Side-chain edits in a minibinder against a Peptidase S74 domain-containing protein

A loop tryptophan was the most distinctive residue of the site on the target, a Peptidase S74 domain-containing protein from Actinomycetes. All structures and binding effects described here were predicted, and none was measured.

Target sequence: MEPVTPAPASPSAPPPVSGGAEGEPVDGHRVLDAVAALPISTWRYQWEPEGVRHLGPMAQDWQSVIGLGADGRTIPTVDAIGVLLTSVQALERRVRELEGRLGRLTGVPGPPGPGG

Starting binder sequence: STEKMKKELIRVIEEQDDLAVTLSLTKLLEDYENGKMSDAEFERRFDLMVEAMRTGNLPVPNDQLQ

Predicted structure:
């Protein structure tokens, strides 16, 4: 006796999960604004030579400004990378938008190629 | 001895759940193994690591250095 197997070969079904999470996209503008507001300092671990300088946020500022992280004592590397990628995408979109606005203000149609 | 401190540093690295601390301690070990610090300097850095772990004060800011 073989059970009937429904095999929906349909395209992806990104249905919103029940319970409030609707698969909303990450708001890259909010992430970028948070990164821009994040205090940046230099610091070292106590065992590192005095000349060592790491550049970045302190974990408590990361927690209060970004909100990703377990406890405000560390900054999870995977979340830091995700924030950087999101910020880069938001910046790229901003640059494209500004370039389009600049092209409309100058009235220059897209030239056939860079002429220098 | 520095040999015993090196083995203890490896144990500390293996017990860390924090990637940034792990990478920093791994670099301490690699710099010593690559001849970039003396035995005396390694021992001093190791002792600073032990004290930082005992107190929980791992980072220190350098922002006064600007």
């Amino acid at each position: 006796m073989e059970p009937v197997t429904p095999a929906p070969a349909s395209p992806s079904a990104p249905p919103p999960v029940s319970g409030g999470a609707e698969g909303e996209p990450v708001d890259g503008h909010r992430v970028l604004d948070a990164v821009a507001a994040l205090p940046i300092s230099t610091w070292r671990y106590q065992w590192e030579p005095e000349g060592v300088r790491h550049l970045g946020p302190m974990a408590q500022d990361w927690q209060s400004v970004i909100g990703l992280g377990a406890d405000g004592r560390t900054i999870p590397t995977v979340d830091a990378i995700g924030v950087l990628l999101t910020s880069v995408q938001a910046l790229e979109r901003r640059v494209r938008e500004l370039e389009g606005r600049l092209g409309r203000l100058t009235g220059v149609p897209g030239p056939p190629g860079p002429g220098g | 001895s520095t040999e015993k401190m090196k083995k203890e540093l490896i144990r500390v690295i293996e017990e860390q759940d924090d990637l940034a601390v792990t990478l920093s301690l791994t670099k301490l070990l690699e710099d010593y193994e690559n001849g970039k610090m003396s035995d005396a300097e390694f021992e001093r850095r190791f002792d600073l690591m032990v004290e930082a772990m005992r107190t929980g004060n791992l980072p220190v800011p350098n922002d006064q250095l600007q």

The second and third helices of the 66-residue binder gathered around this residue, target Trp47, while a short binder strand paired with the target strand running from Thr42 to Tyr45. Each design applied script-chosen edits to the running best, initially the starting binder.

(1) Binder Asn62, just past the short strand, was edited to Asp. The asparagine had hydrogen-bonded to target Thr42 and the backbones of Trp43 and Val52, and rested against Arg53. The modelled interface improved, and the edit was carried forward. Asp62 gave up the Trp43 and Val52 bonds but held Thr42 and formed a salt bridge with Arg53, the likely source of the gain. Binder Asp17 also acquired a hydrogen bond to target Thr74.

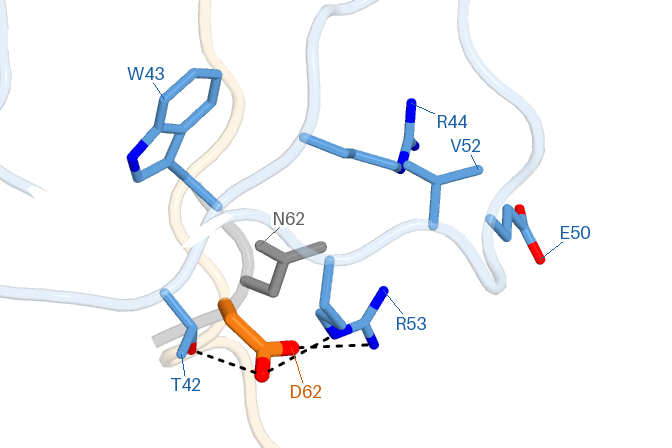
Binder Asn62 (gray) to Asp (orange), with target residues including Thr42, Trp43 and Arg53 in blue. Here and below, any dashes link polar atoms that lie close in one sampled model; a bond that most other predictions lack is treated as absent in the text.

(2) The edit Met53 to Ile, in the binder's third helix, replaced a residue that touched target Trp47 and hydrogen-bonded through its backbone to Arg73. This design scored below the running best. Ile53 made no lasting target contact, suggesting that the shorter, branched side chain lacked the necessary reach.

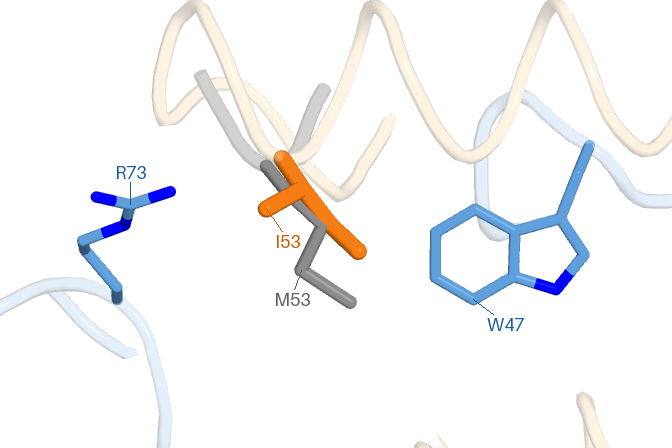
Met53 to Ile, with target Trp47 and Arg73.

(3) Gln16 to Lys was paired with Val21 to Ala. The binder's loop glutamine had grazed target Thr74, while the second-helix valine lay against target Tyr45 and Trp47. The pair was computed to be strongly unfavorable. The binder could no longer be placed reliably; reduced hydrophobic cover for the two rings was plausible, but the edits could not be separated.

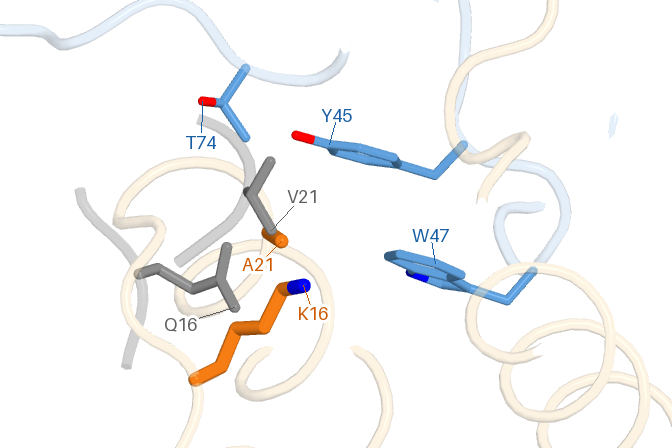
Val21 to Ala and Gln16 to Lys, with target Tyr45, Trp47 and Thr74.

(4) Two binder loop residues changed, Asp18 to His and Asp62 to Tyr. The former had touched target Thr74 and bonded to the Ile75 backbone; the latter had paired with target Arg53. The modelled interface deteriorated. Both replacements found new hydrogen bonds in a shifted pose, but the Ile75 bond, the salt bridge and binder Asp17's contacts disappeared. Either edit may have been responsible.

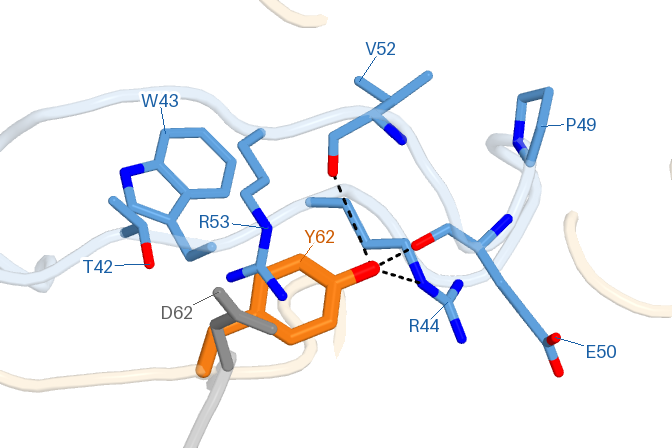
Asp62 to Tyr, with target residues including Thr42, Arg44 and Arg53.

(5) Binder Leu58, a loop residue lying against target Tyr45 and Trp47 and sharing a backbone hydrogen bond with Gln46, was edited to Phe. The design scored below the running best. Phe58 preserved these contacts, yet binder Asp17 lost its hold on target Thr74, Pro76 and Thr77. The larger ring may have disturbed the binder's seating.

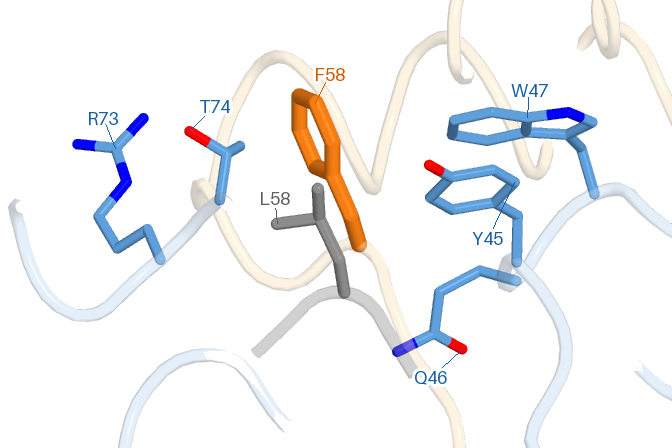
Leu58 to Phe, beside target Tyr45, Gln46 and Trp47.

(6) Asp18 to Thr accompanied Ser24 to Leu. Binder Asp18 had engaged target Thr74 and Ile75, and the second-helix serine had hydrogen-bonded to target Trp47 and Glu48. The modelled interface deteriorated sharply, leaving no dependable pose. Leucine lacks a hydroxyl and threonine a carboxylate, so lost polar bonding at either position could have contributed.

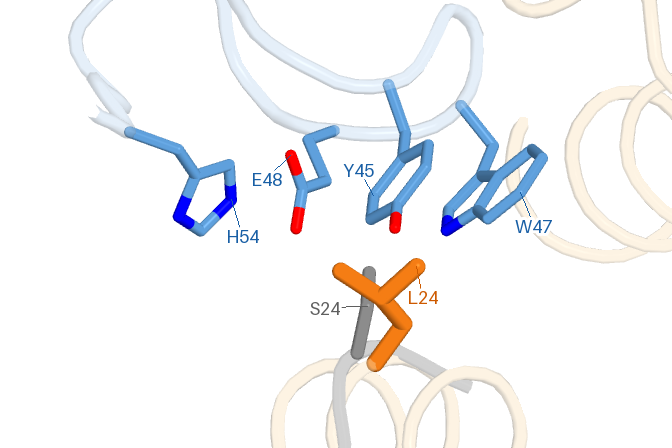
Ser24 to Leu, overlaid on the earlier pose beside target Tyr45, Trp47 and Glu48.

(7) This design combined Met53 to Trp with Val60 to Ile. The binder's methionine had contacted target Trp47 and Arg73, and its strand valine target Arg44 and Gln46. Together the edits were computed to be favorable, and both entered the running best. Ile60 reproduced the valine's contacts, whereas Trp53 and binder Leu58 now leaned on target Arg73, although binder positions 21 and 53 lost touch with Trp47. An indole suits arginine's flat, charged group, but this design alone could not apportion the credit.

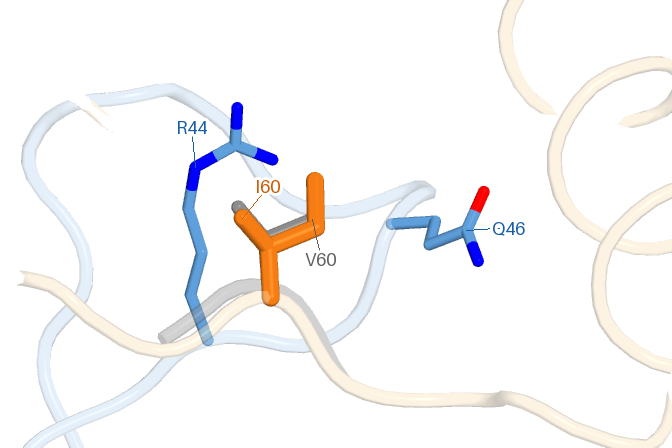
Val60 to Ile, with target Arg44 and Gln46.

(8) Ala20 to Ile and Met49 to Leu altered the binder's second and third helices, where the original residues touched target Tyr45 and Trp47, respectively. The design scored far below the running best, and its placement was uncertain. Crowding at Tyr45 or a poorer fit around Trp47 were possible causes, neither tested alone.

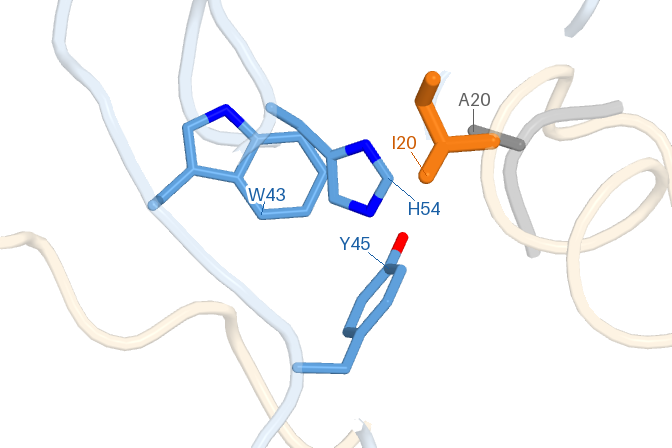
Ala20 to Ile, with target Trp43, Tyr45 and His54.

(9) In the third helix, binder Arg45 was edited to Lys. The arginine had hydrogen-bonded to the backbone of target Trp47 and lain against Pro49. The edit was computed to be highly unfavorable. Lys45 merely brushed Trp47, and binder Asp17 lost its bond to target Thr74. Positive charge alone was apparently insufficient.

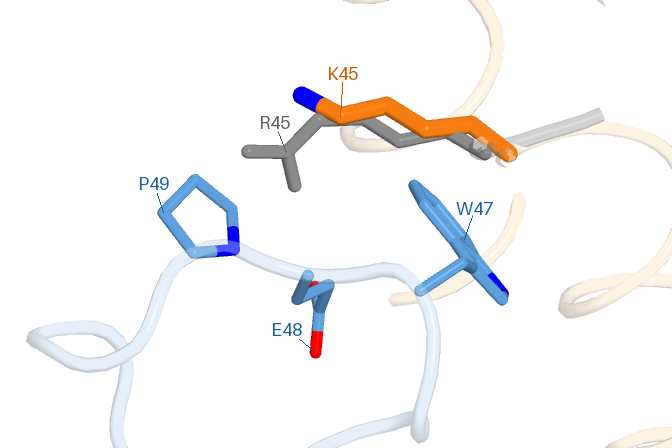
Arg45 to Lys, with target Trp47, Glu48 and Pro49.

(10) The single edit Asp18 to Leu replaced the binder residue that touched target Thr74 and bonded to the Ile75 backbone. The modelled interface deteriorated severely, and no trustworthy pose emerged. Leucine's side chain cannot accept a hydrogen bond, so the carboxylate probably mattered, consistent with the histidine and threonine designs.

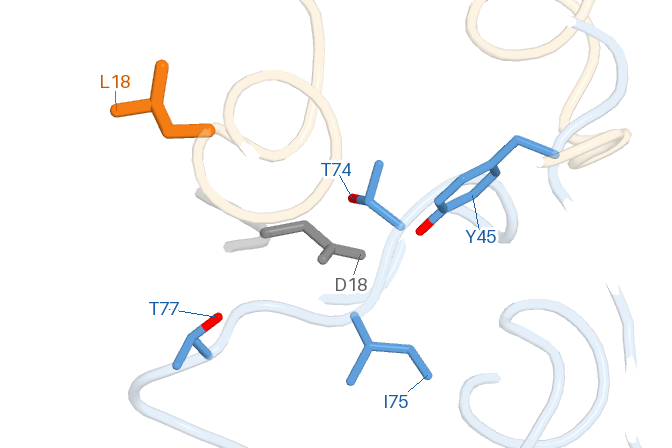
Asp18 to Leu, overlaid on the earlier pose beside target Thr74, Ile75 and Thr77.

(11) Binder Arg45, still contacting target Pro49 and the Trp47 backbone, was edited to His. This design scored far below the running best. His45 kept the backbone bond but missed Pro49, and contacts elsewhere rearranged. Since lysine also missed the proline, arginine's length and flat tip seemed important.

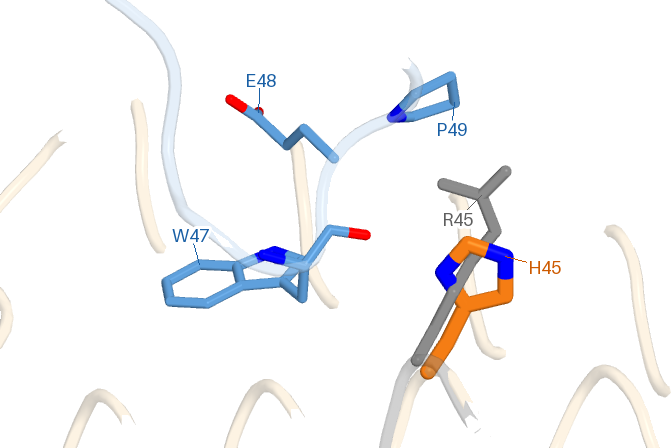
Arg45 to His, with target Trp47, Glu48 and Pro49.

(12) Leu58 to Trp enlarged a binder residue nestled among target Tyr45, Trp47 and Arg73 and backbone-bonded to Gln46. The edit was computed to be unfavorable. Trp58 retained only a glancing contact with Gln46. Taken with phenylalanine, this suggested a space better shaped for leucine than for aromatic rings.

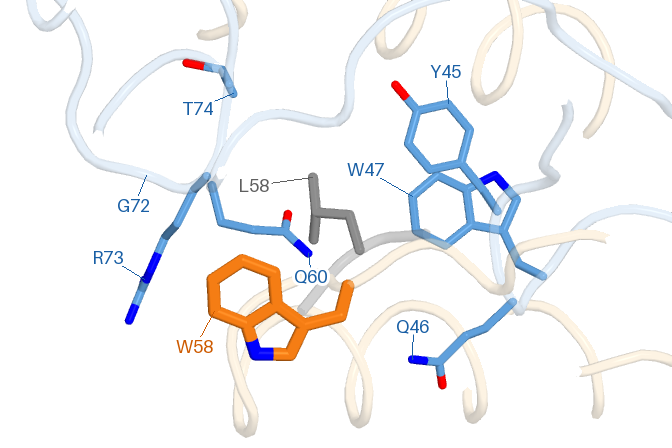
Leu58 to Trp, among target Tyr45, Gln46, Trp47 and Arg73.

(13) Binder Asp17 was edited to Trp. This loop aspartate had hydrogen-bonded to target Thr74, touched Pro76 and paired backbones with Thr77. The modelled interface deteriorated greatly. No reliable arrangement was found, perhaps because the bulky indole could not fit this polar junction.

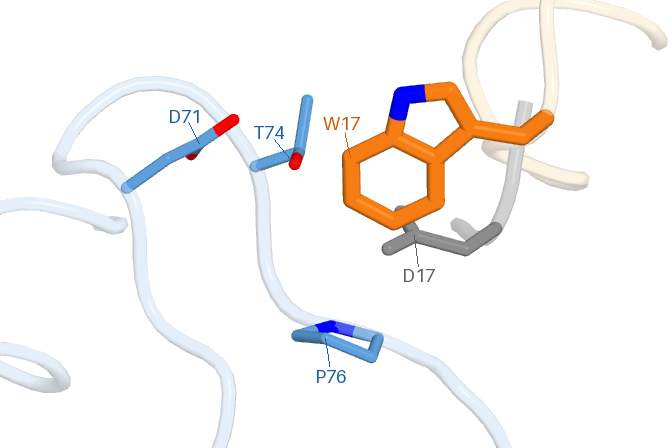
Asp17 to Trp, with target Asp71, Thr74 and Pro76.

(14) On the binder strand, Pro59 to Tyr replaced a residue touching target Trp43 and Met58. The design scored above the running best and succeeded it. Tyr59 kept both contacts, reached target Tyr45 and Ala59, and hydrogen-bonded to the Ala59 backbone, while its own backbone bonded to target Gln46. Binder Val21 also regained target Trp47. The ring probably filled space that proline had left empty, with its hydroxyl as an anchor.

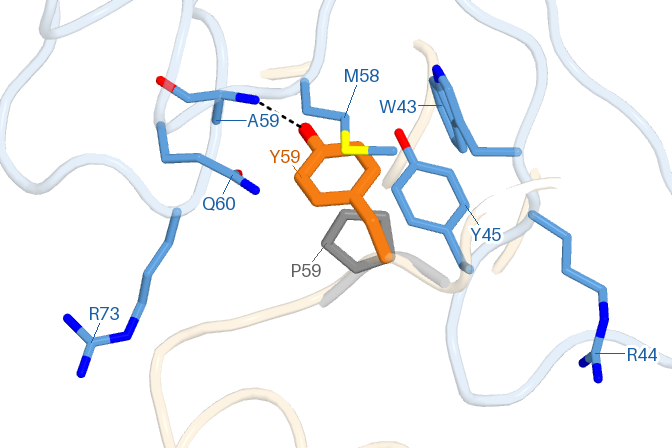
Pro59 to Tyr, among target Trp43, Tyr45, Met58 and Ala59.

(15) Val21 to Arg was combined with Arg54 to Phe. The binder's valine had covered target Tyr45 and Trp47, while its third-helix arginine scarcely reached target Arg73. The combination was computed to be unfavorable. Arg21 still met both rings and each new residue made a backbone hydrogen bond, but binder Ser24 and Trp53 lost their packing against target Trp47. Disturbance around that tryptophan was a possible cause, not assignable to either edit.

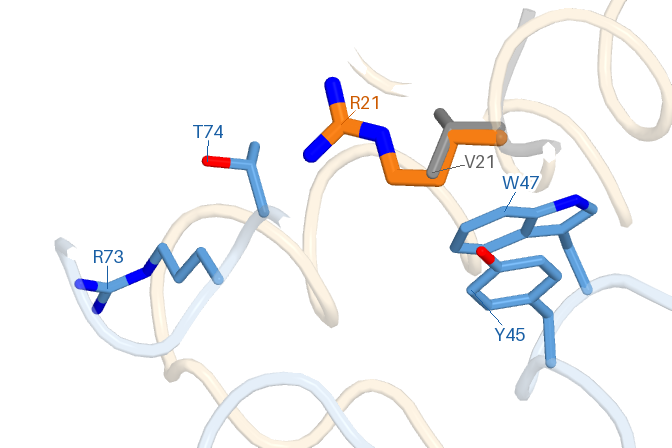
Val21 to Arg, with target Tyr45, Trp47, Arg73 and Thr74.

(16) Ile60 to Val restored the binder's original residue where isoleucine had paired backbones with target Arg44 and touched Arg44 and Gln46. The design scored about level with the running best, which kept Ile60. The contacts were unchanged, implying that binder Trp53 had probably supplied the gain in design 7.

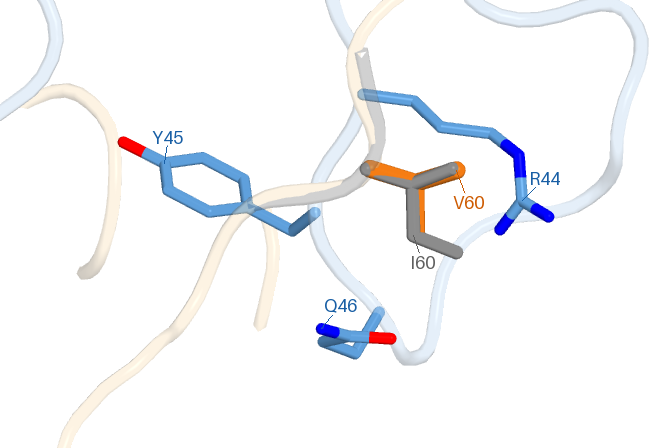
Ile60 to Val, with target Arg44, Tyr45 and Gln46.

The best design overall was design 14, carrying Met53 to Trp, Pro59 to Tyr, Val60 to Ile and Asn62 to Asp. It scored far above the starting binder, and its interface was predicted with confidence.

Final binder sequence: STEKMKKELIRVIEEQDDLAVTLSLTKLLEDYENGKMSDAEFERRFDLMVEAWRTGNLYIPDDQLQ

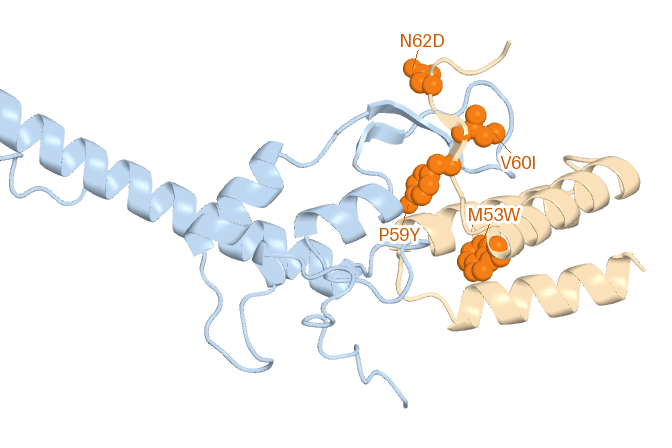
The final complex, with the target pale blue, the binder pale orange and the edited side chains as orange spheres.

The predictions favored a binder that surrounded target Tyr45 and Trp47 with mostly nonpolar side chains, including Val21, Met49 and Leu58, and added specific polar contacts nearby. On the binder, they favored aspartates at 17 and 18 facing target Thr74 to Thr77, arginine at 45 reaching target Pro49, and aspartate at 62 opposite target Arg53. Large aromatics suited position 59 and probably 53, while position 60, bonded through its backbone, accepted valine or isoleucine. The predictions argued against aromatics at 58, isoleucine at 53, lysine or histidine at 45, and hydrophobic replacements at 17 or 18. Positions 20, 21, 24 and 49 were altered only in unfavorable pairs, so the preference for their original residues remained tentative.